# Fitting a helical minibinder to a DUF6129 domain

The surface covered by this binder centred on the target's strands, where hydrophobic and aromatic side chains lay bordered by loops and acidic residues. The target was a DUF6129 domain-containing protein from Gammaproteobacteria, possibly just one domain of it, and the binder was 93 residues long. Nothing was measured in a lab: the structures were computed, and each effect was called from a prediction of the interface.

Target sequence: MIAQEELEQVASHVTTHGLSEQVITELKSKFPGKHFTWCMEDDIHTGKPVYQAEAFSIYVVNSKEHCSVLTNDLDSASGYVLAETVVD

Starting binder: SLLKELFKQFEKHLVKYREIYRELKRLAKKEAKKGKKPSKKVLELEKQLKEQEGYVRYYQQQIIDILKKKGVPNYPSNITLFAVYMEDYLESN

Backbone model:
């Protein structure tokens, strides 16, 4: 379960600090029990982001019953995929 | 365990893959914006990216072979979703 307030905090953190292995580590520490990874936007082929900014998008995943699939339902989500976009 | 060690190797190469991909996308976009042909650096990054993807896919398959033997159904083919899946799997098992 991901609260809308948590999503906004994750988005704010990435806006301020960018994406990197260090930022992923910080997010895992701030939100224990949630999974975090990042990729370049081109590596995500399906689903719609739950948050869209100029430099990145946030997708959420459902790990219910040991499955990891992209979802738009925050109530069932347990992890994040943070997708970077190259900005001009 | 073997699964944890294979996943550590998968993650190691996935980190390298992503760093190379970011650099490649940034540089290629900059060169295209200036109307230039792909530089030698862009071509080298493309080669390095393919190499790291090869390692990522190799370790992914080794993990999948173990999961199949354990009777675990359905796992993502996408490497990013697979990373999230394996973090959850190893935490739960």
């Amino acid at each position: 379960m991901i609260a809308q307030e948590e999503l906004e905090q994750v988005a704010s953190h990435v806006t301020t600090h960018g994406l990197s292995e260090q930022v992923i580590t910080e997010l895992k520490s701030k939100f224990p029990g949630k999974h975090f990874t990042w990729c370049m936007e081109d590596d995500i082929h399906t689903g719609k982001p739950v948050y869209q900014a100029e430099a990145f998008s946030i997708y959420v995943v459902n790990s219910k019953e040991h499955c990891s699939v992209l979802t738009n339902d925050l109530d069932s989500a347990s992890g994040y995929v943070l997708a970077e976009t190259v900005v001009d | 365990s073997l699964l944890k060690e294979l996943f550590k190797q998968f993650e190691k190469h996935l980190v390298k893959y992503r760093e190379i991909y970011r650099e490649l996308k940034r540089l290629a976009k900059k060169e295209a914006k200036k109307g230039k042909k792909p530089s030698k650096k862009v071509l080298e990054l493309e080669k390095q990216l393919k190499e790291q993807e090869g390692y990522v896919r190799y370790y992914q398959q080794q993990i999948i072979d173990i999961l199949k033997k354990k009777g675990v159904p359905n796992y993502p083919s996408n490497i990013t979703l697979f990373a999230v899946y394996m973090e959850d799997y190893l935490e739960s098992n």

The binder's helix 1 ran past target W38 and M40 toward the acidic D42, E84 and D88. Its helix 3 lay against target H35, T37, L70 and the H66–S68 loop. Each round changed the best design so far, the incumbent, and was compared with it. Changes always refer to binder residues.

## The strand face and its rim

Round 1 combined V84I, Y85F and D88A in helix 3 and was predicted to be helpful. Where valine had touched only target T37, isoleucine also reached H35, F36, V61, G79 and Y80. Binder F85 stayed against target H66 and C67, without the tyrosine's backbone hydrogen bond to S68. Binder A88 gave up a hydrogen bond to target H35, and binder E91 formed one. Fuller packing by the larger isoleucine was a plausible reason for the gain, though no change was tested alone. All three entered the incumbent.

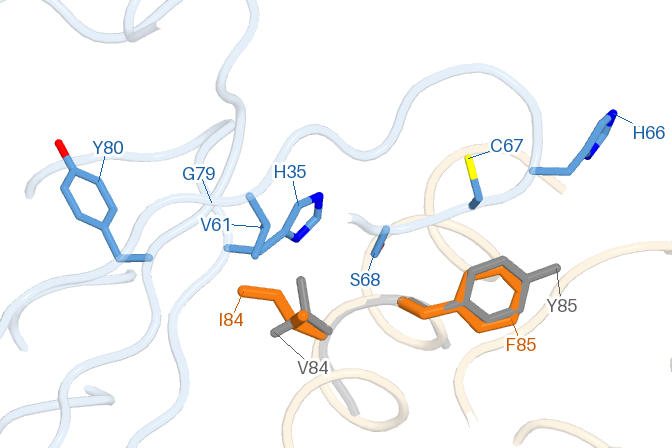
V84I and Y85F near target H35, V61, H66–S68, G79 and Y80, with old side chains gray, new ones orange and target residues blue. Each close-up shows one of several predicted models, with close polar atoms joined by dashes; the text follows the consensus of the predictions, so the two can differ.

K29Q in helix 1 and F85Y, paired in round 2, were predicted to be harmless, making no real difference. Glutamine still lay against target V86 but lost the lysine's hydrogen bond to that backbone and its salt bridge to target D88. Tyrosine recovered the backbone bond to target S68. Loss and gain may have cancelled, and the incumbent stayed.

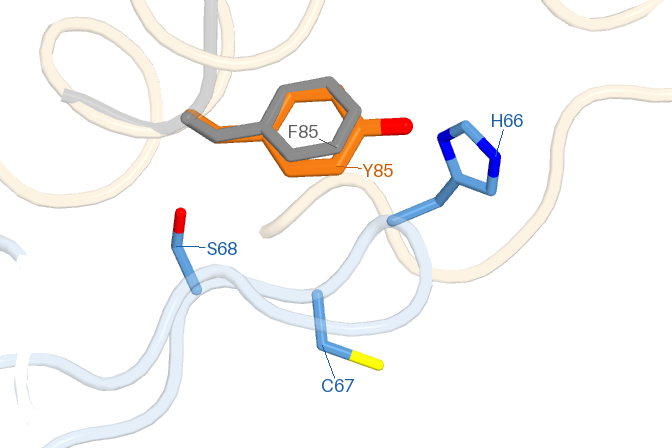
F85Y beside target H66, C67 and S68.

In round 3, Y17N in helix 1 with E91S was predicted to be harmful. Asparagine lost the tyrosine's faint contact with target D43, while serine only grazed target H35, to which glutamate had hydrogen-bonded. Serine was probably too short to hold that bond, but binder R22 and K25 also slipped off target M40, so the cause was uncertain. Neither change was kept.

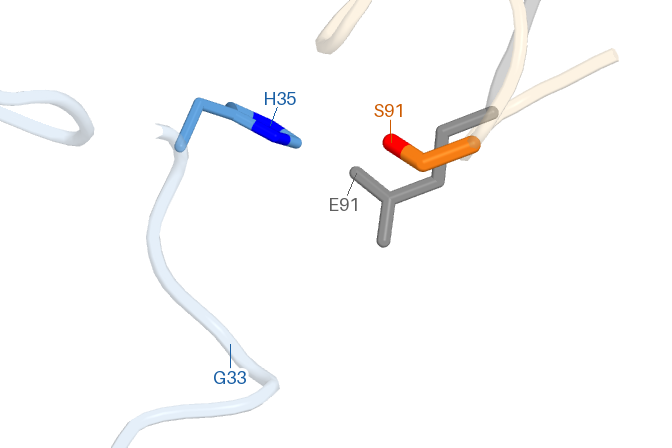
E91S near target G33 and H35.

Round 4 brought R26K and K33R in helix 1 together with F85L, a set predicted to be very harmful. Binder K26 remained marginal, R33 gained a salt bridge to target D88, and L85 touched target H66, C67 and S68. Those contacts did little to explain the drop. A flat aromatic ring may have suited the loop better than leucine, but that was not isolated, and the set was dropped.

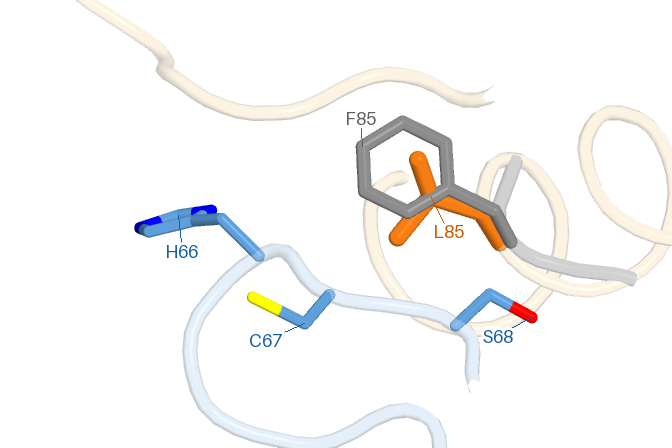
F85L against target H66, C67 and S68.

## The acidic edge and the contacts around H35

R22M, alone in helix 1 in round 5, was predicted to be strongly harmful and was discarded. Methionine preserved the packing on target W38, M40 and E84, but could supply neither arginine's salt bridge to E84 nor its hydrogen bond to the target L19 backbone. The position evidently needed a charged, hydrogen-bonding tip as well as a long chain.

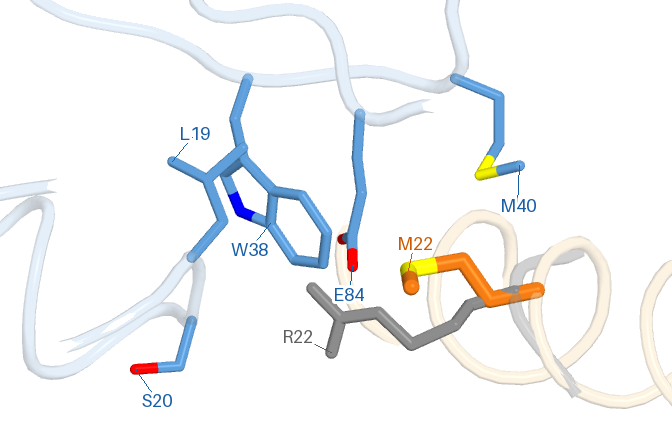
R22M among target L19, S20, W38, M40 and E84.

The prediction for K29N in round 6 was that it would be harmful. The short, neutral asparagine hardly reached target V86 and lost both the backbone hydrogen bond and the salt bridge to target D88. Lysine's reach and charge seemed useful here, and it was retained.

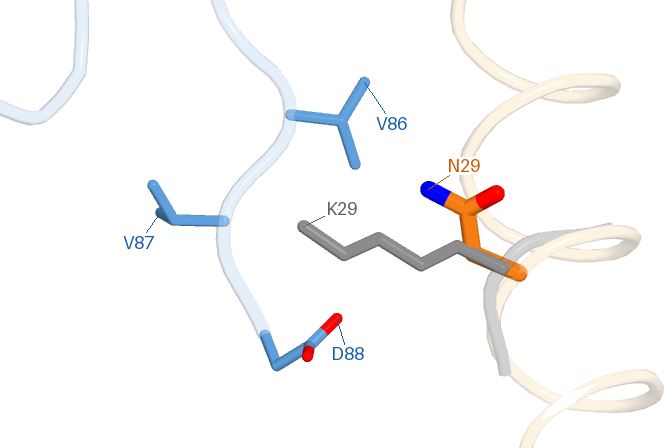
K29N near target V86, V87 and D88.

Round 7 tried A88S, which was predicted to be harmless, with no appreciable effect. Serine rested on target H35 as alanine had, and its hydroxyl added no hydrogen bond. Alanine stayed.

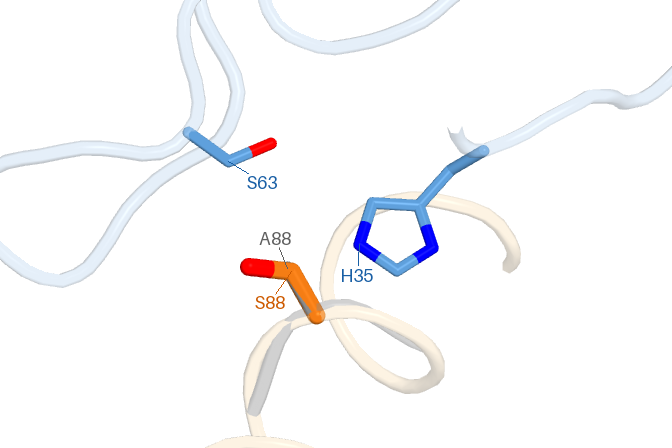
A88S beside target H35 and S63.

I84D and F85D came together in round 8 and were predicted to be severely harmful. The binder could no longer be placed reliably, so there were no new contacts to read. The old side chains had covered the target's strand face and H66–C67, where burying carboxylates would probably carry a high cost in lost hydration. The pair was rejected.

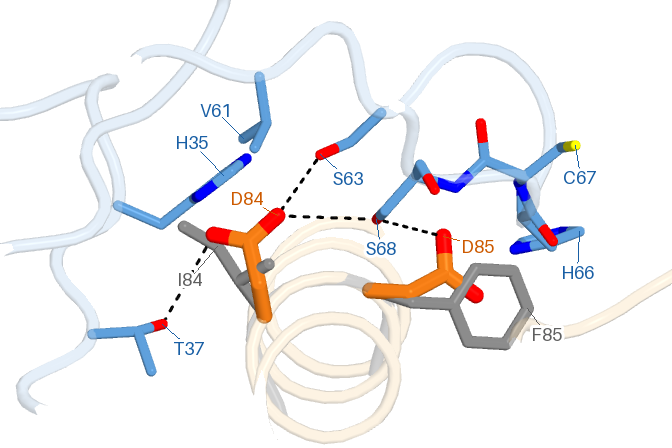
I84D and F85D with target H35, T37, V61, S63 and H66–S68.

Round 9's K29G was predicted to be harmful, and the incumbent stood. Without a side chain, the position lost its hold on target V86 and D88, although binder K25 picked up contact with V86. Glycine may also have loosened the helix.

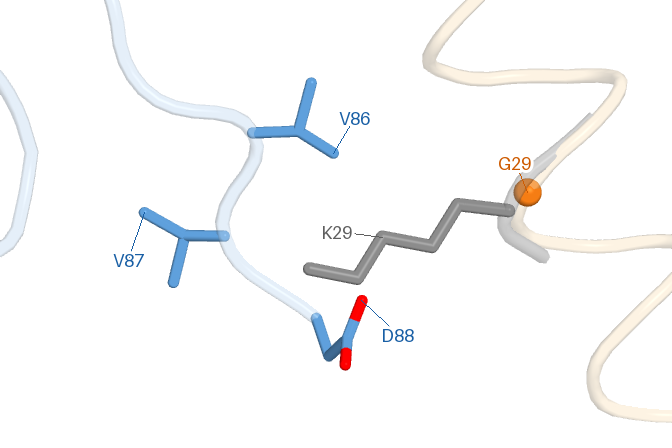
K29G near target V86, V87 and D88.

For R18A, Y21F and K33E, all in helix 1, round 10 predicted a very harmful effect. No trustworthy arrangement of the complex emerged. Binder R18 had bonded to the target W38 backbone and lain against W38 and C39, binder Y21 had covered target M40 and D43, and binder K33 had skimmed target D88. Removing the arginine and placing an acid near an acid were both plausible causes. None of the changes was kept.

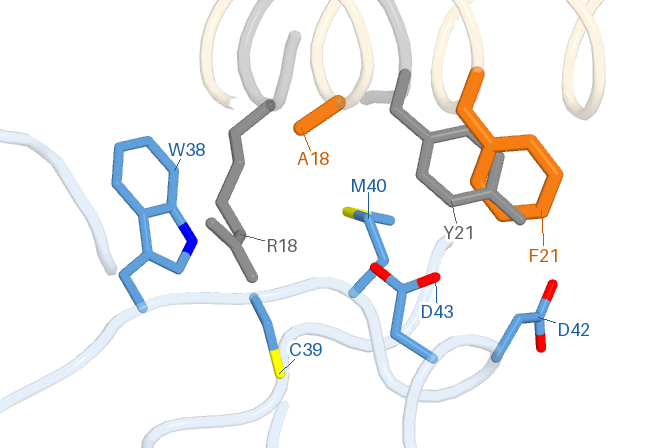
R18A and Y21F with target W38, C39, M40, D42 and D43.

Round 11 paired V15A in helix 1 with E91D, and the combination was predicted to be helpful. Alanine still touched target E21, and aspartate kept the hydrogen bond to target H35 while shedding glutamate's packing there. Binder A88 also eased away from H35. The contacts offered no clear reason for the gain, though alanine favors helices and a shorter acid has less flexibility to lose. Both changes were carried forward.

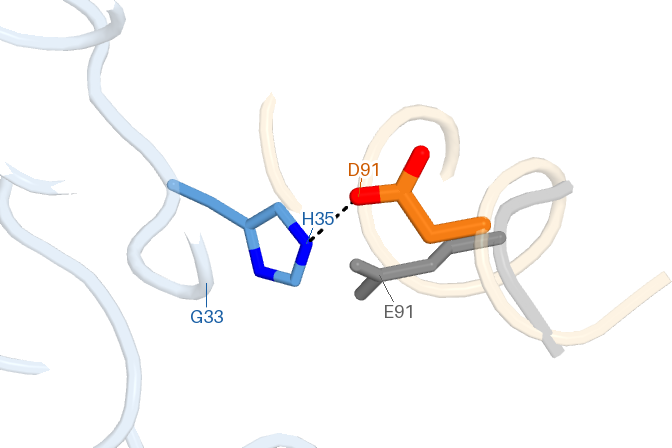
E91D near target G33 and H35.

## The D42–D43 patch and the neighboring packing

Y21K, the only change in round 12, was predicted to be helpful. Lysine maintained the tyrosine's packing on target M40 and D43 and added salt bridges to D42 and D43. Nearby, binder Y17 gained a hydrogen bond to target D43, and binder R18 a salt bridge to target E21. Lysine seemed well matched to this patch, offering a hydrocarbon stem to the methionine and a positive tip to the acids. This design became the incumbent.

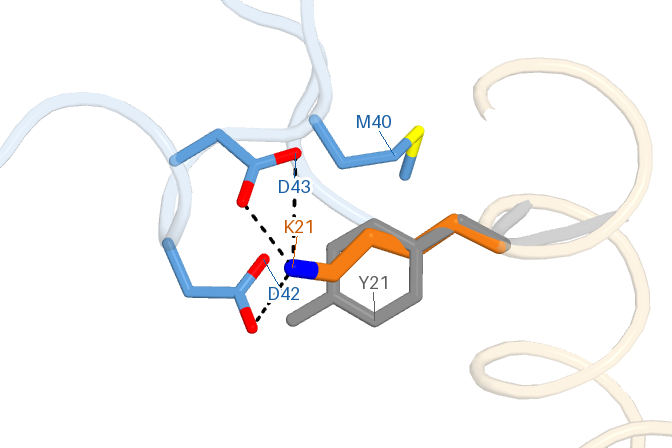
Y21K beside target M40, D42 and D43.

Round 13 made Y17R, E87D and A88I, together predicted to be harmless but no improvement. Arginine replaced the hydrogen bond to target D43 with a salt bridge. Binder D87 traded a salt bridge to target K28 for a hydrogen bond to H35, and binder I88 settled against target H35 and S63. With binder K21 also leaving target M40, the exchanges apparently balanced out, and they were not adopted.

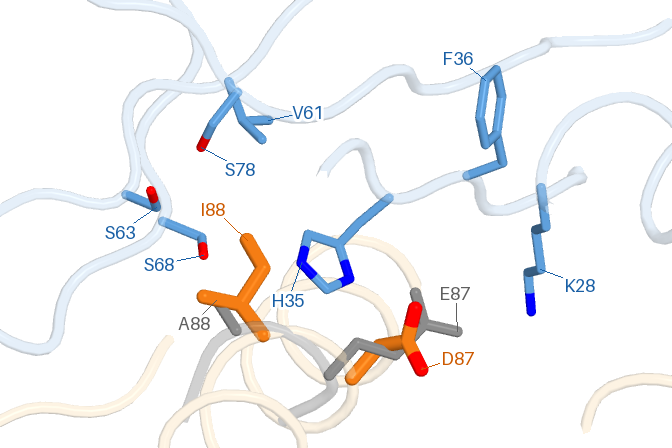
A88I and E87D with target K28, H35, F36, V61, S63, S68 and S78.

K29N, the loop change V72L, and F85Y were predicted to be harmless as a group in round 14, leaving the incumbent in place. Asparagine again lost the polar links to target V86 and D88, and leucine touched target H66 as valine had. Tyrosine lay against target H66–S68 but lacked the backbone bond to S68 that F85 made in this incumbent. Since K29N alone had been harmful, its companions or the newer background may have compensated.

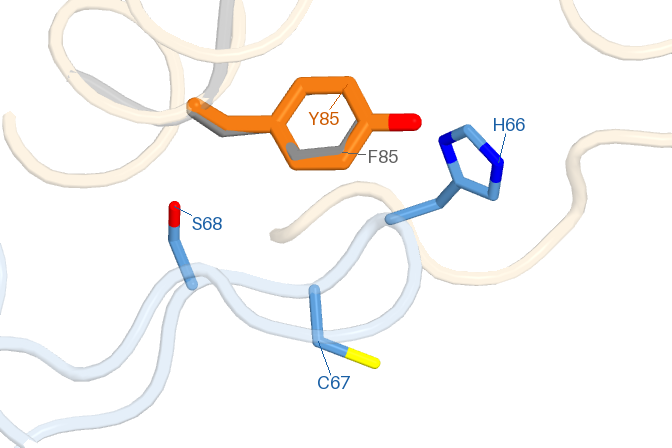
F85Y against target H66, C67 and S68.

In round 15, L81Y in helix 3 was predicted to be highly harmful and was set aside. Leucine had nestled against target L70, whereas tyrosine went to target H45 and hydrogen-bonded to its backbone. Across the interface, binder Y17 lost target D43 and binder A15 lost target E21. The bulky ring probably did not fit the leucine's space and shifted the binder, at a cost the new bond could not repay.

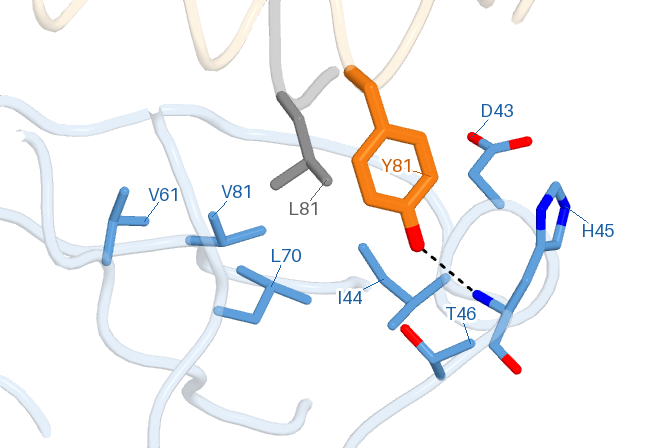
L81Y among target D43, I44, H45, T46, V61, L70 and V81.

Harmful was the prediction for round 16, which combined R18V, A88L and D91N. Valine touched target W38 and C39 but lost arginine's salt bridge to target E21 and its hydrogen bonds to T37 and the W38 backbone. Binder L88 gained packing on target H35 and S63, while binder N91 touched H35 without a hydrogen bond. The lost polar contacts were the likely cause, though no single change could be blamed. The incumbent was retained.

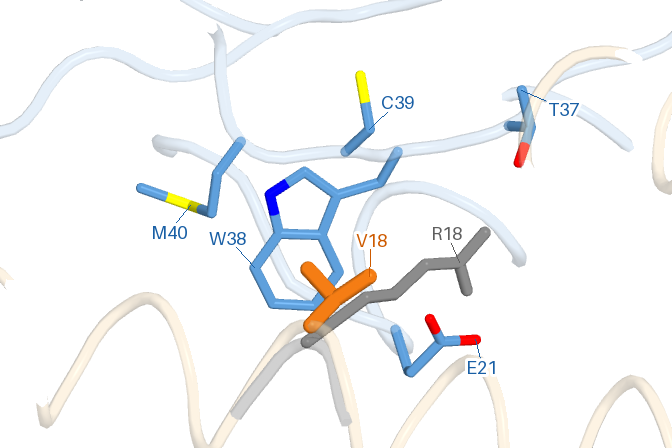
R18V with target E21, T37, W38, C39 and M40.

Round 17 tested R22K with E87D, a pair predicted to be harmless, with little net effect. Lysine preserved the bond to the target L19 backbone and the salt bridge to target E84, and aspartate kept the salt bridge to target K28. Set beside R22M, this suggested that position 22 needed a long basic side chain rather than arginine specifically. The incumbent was unchanged.

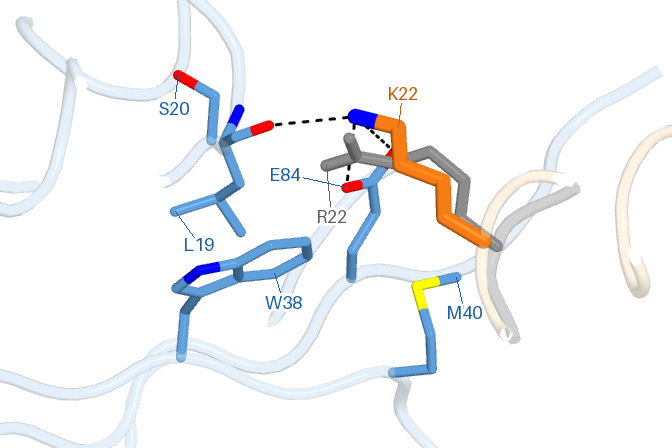
R22K among target L19, S20, W38, M40 and E84.

## The whole interface

The best design was the one from round 12, carrying V15A, Y21K, V84I, Y85F, D88A and E91D. Its interface was modelled with confidence and predicted to be far better than the starting one.

Final binder: SLLKELFKQFEKHLAKYREIKRELKRLAKKEAKKGKKPSKKVLELEKQLKEQEGYVRYYQQQIIDILKKKGVPNYPSNITLFAIFMEAYLDSN

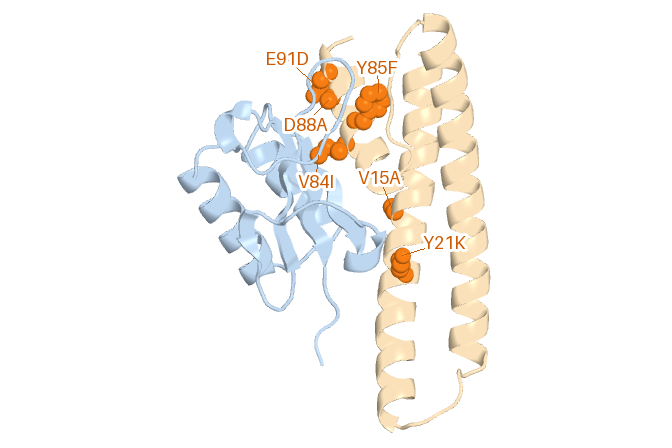
The final complex, with the target pale blue, the binder pale orange and side chains that differ from the start shown as orange spheres.

On helix 1, the predictions favored long basic side chains facing the target's acids. The clearest cases were lysine at binder position 21, for target D42 and D43, and arginine or lysine at 22, for target E84 and the L19 backbone. Binder R18, reaching target E21, T37 and W38, also appeared valuable, although it was never changed alone. Lysine at 29 suited target V86 and D88, but was dispensable in some combinations.

On helix 3, they favored hydrophobic packing: isoleucine at binder position 84 on the strand face, leucine at 81 against target L70, and phenylalanine or tyrosine at 85 against target H66 and C67. An acid at 91 that could hydrogen-bond to target H35 featured in each improved design, while 87 accepted either acid and 88 tolerated several side chains.

The predictions argued against acids at 84 and 85 together, a bulky ring at 81, and trading the charged reach of helix 1 for neutral side chains, above all at position 22.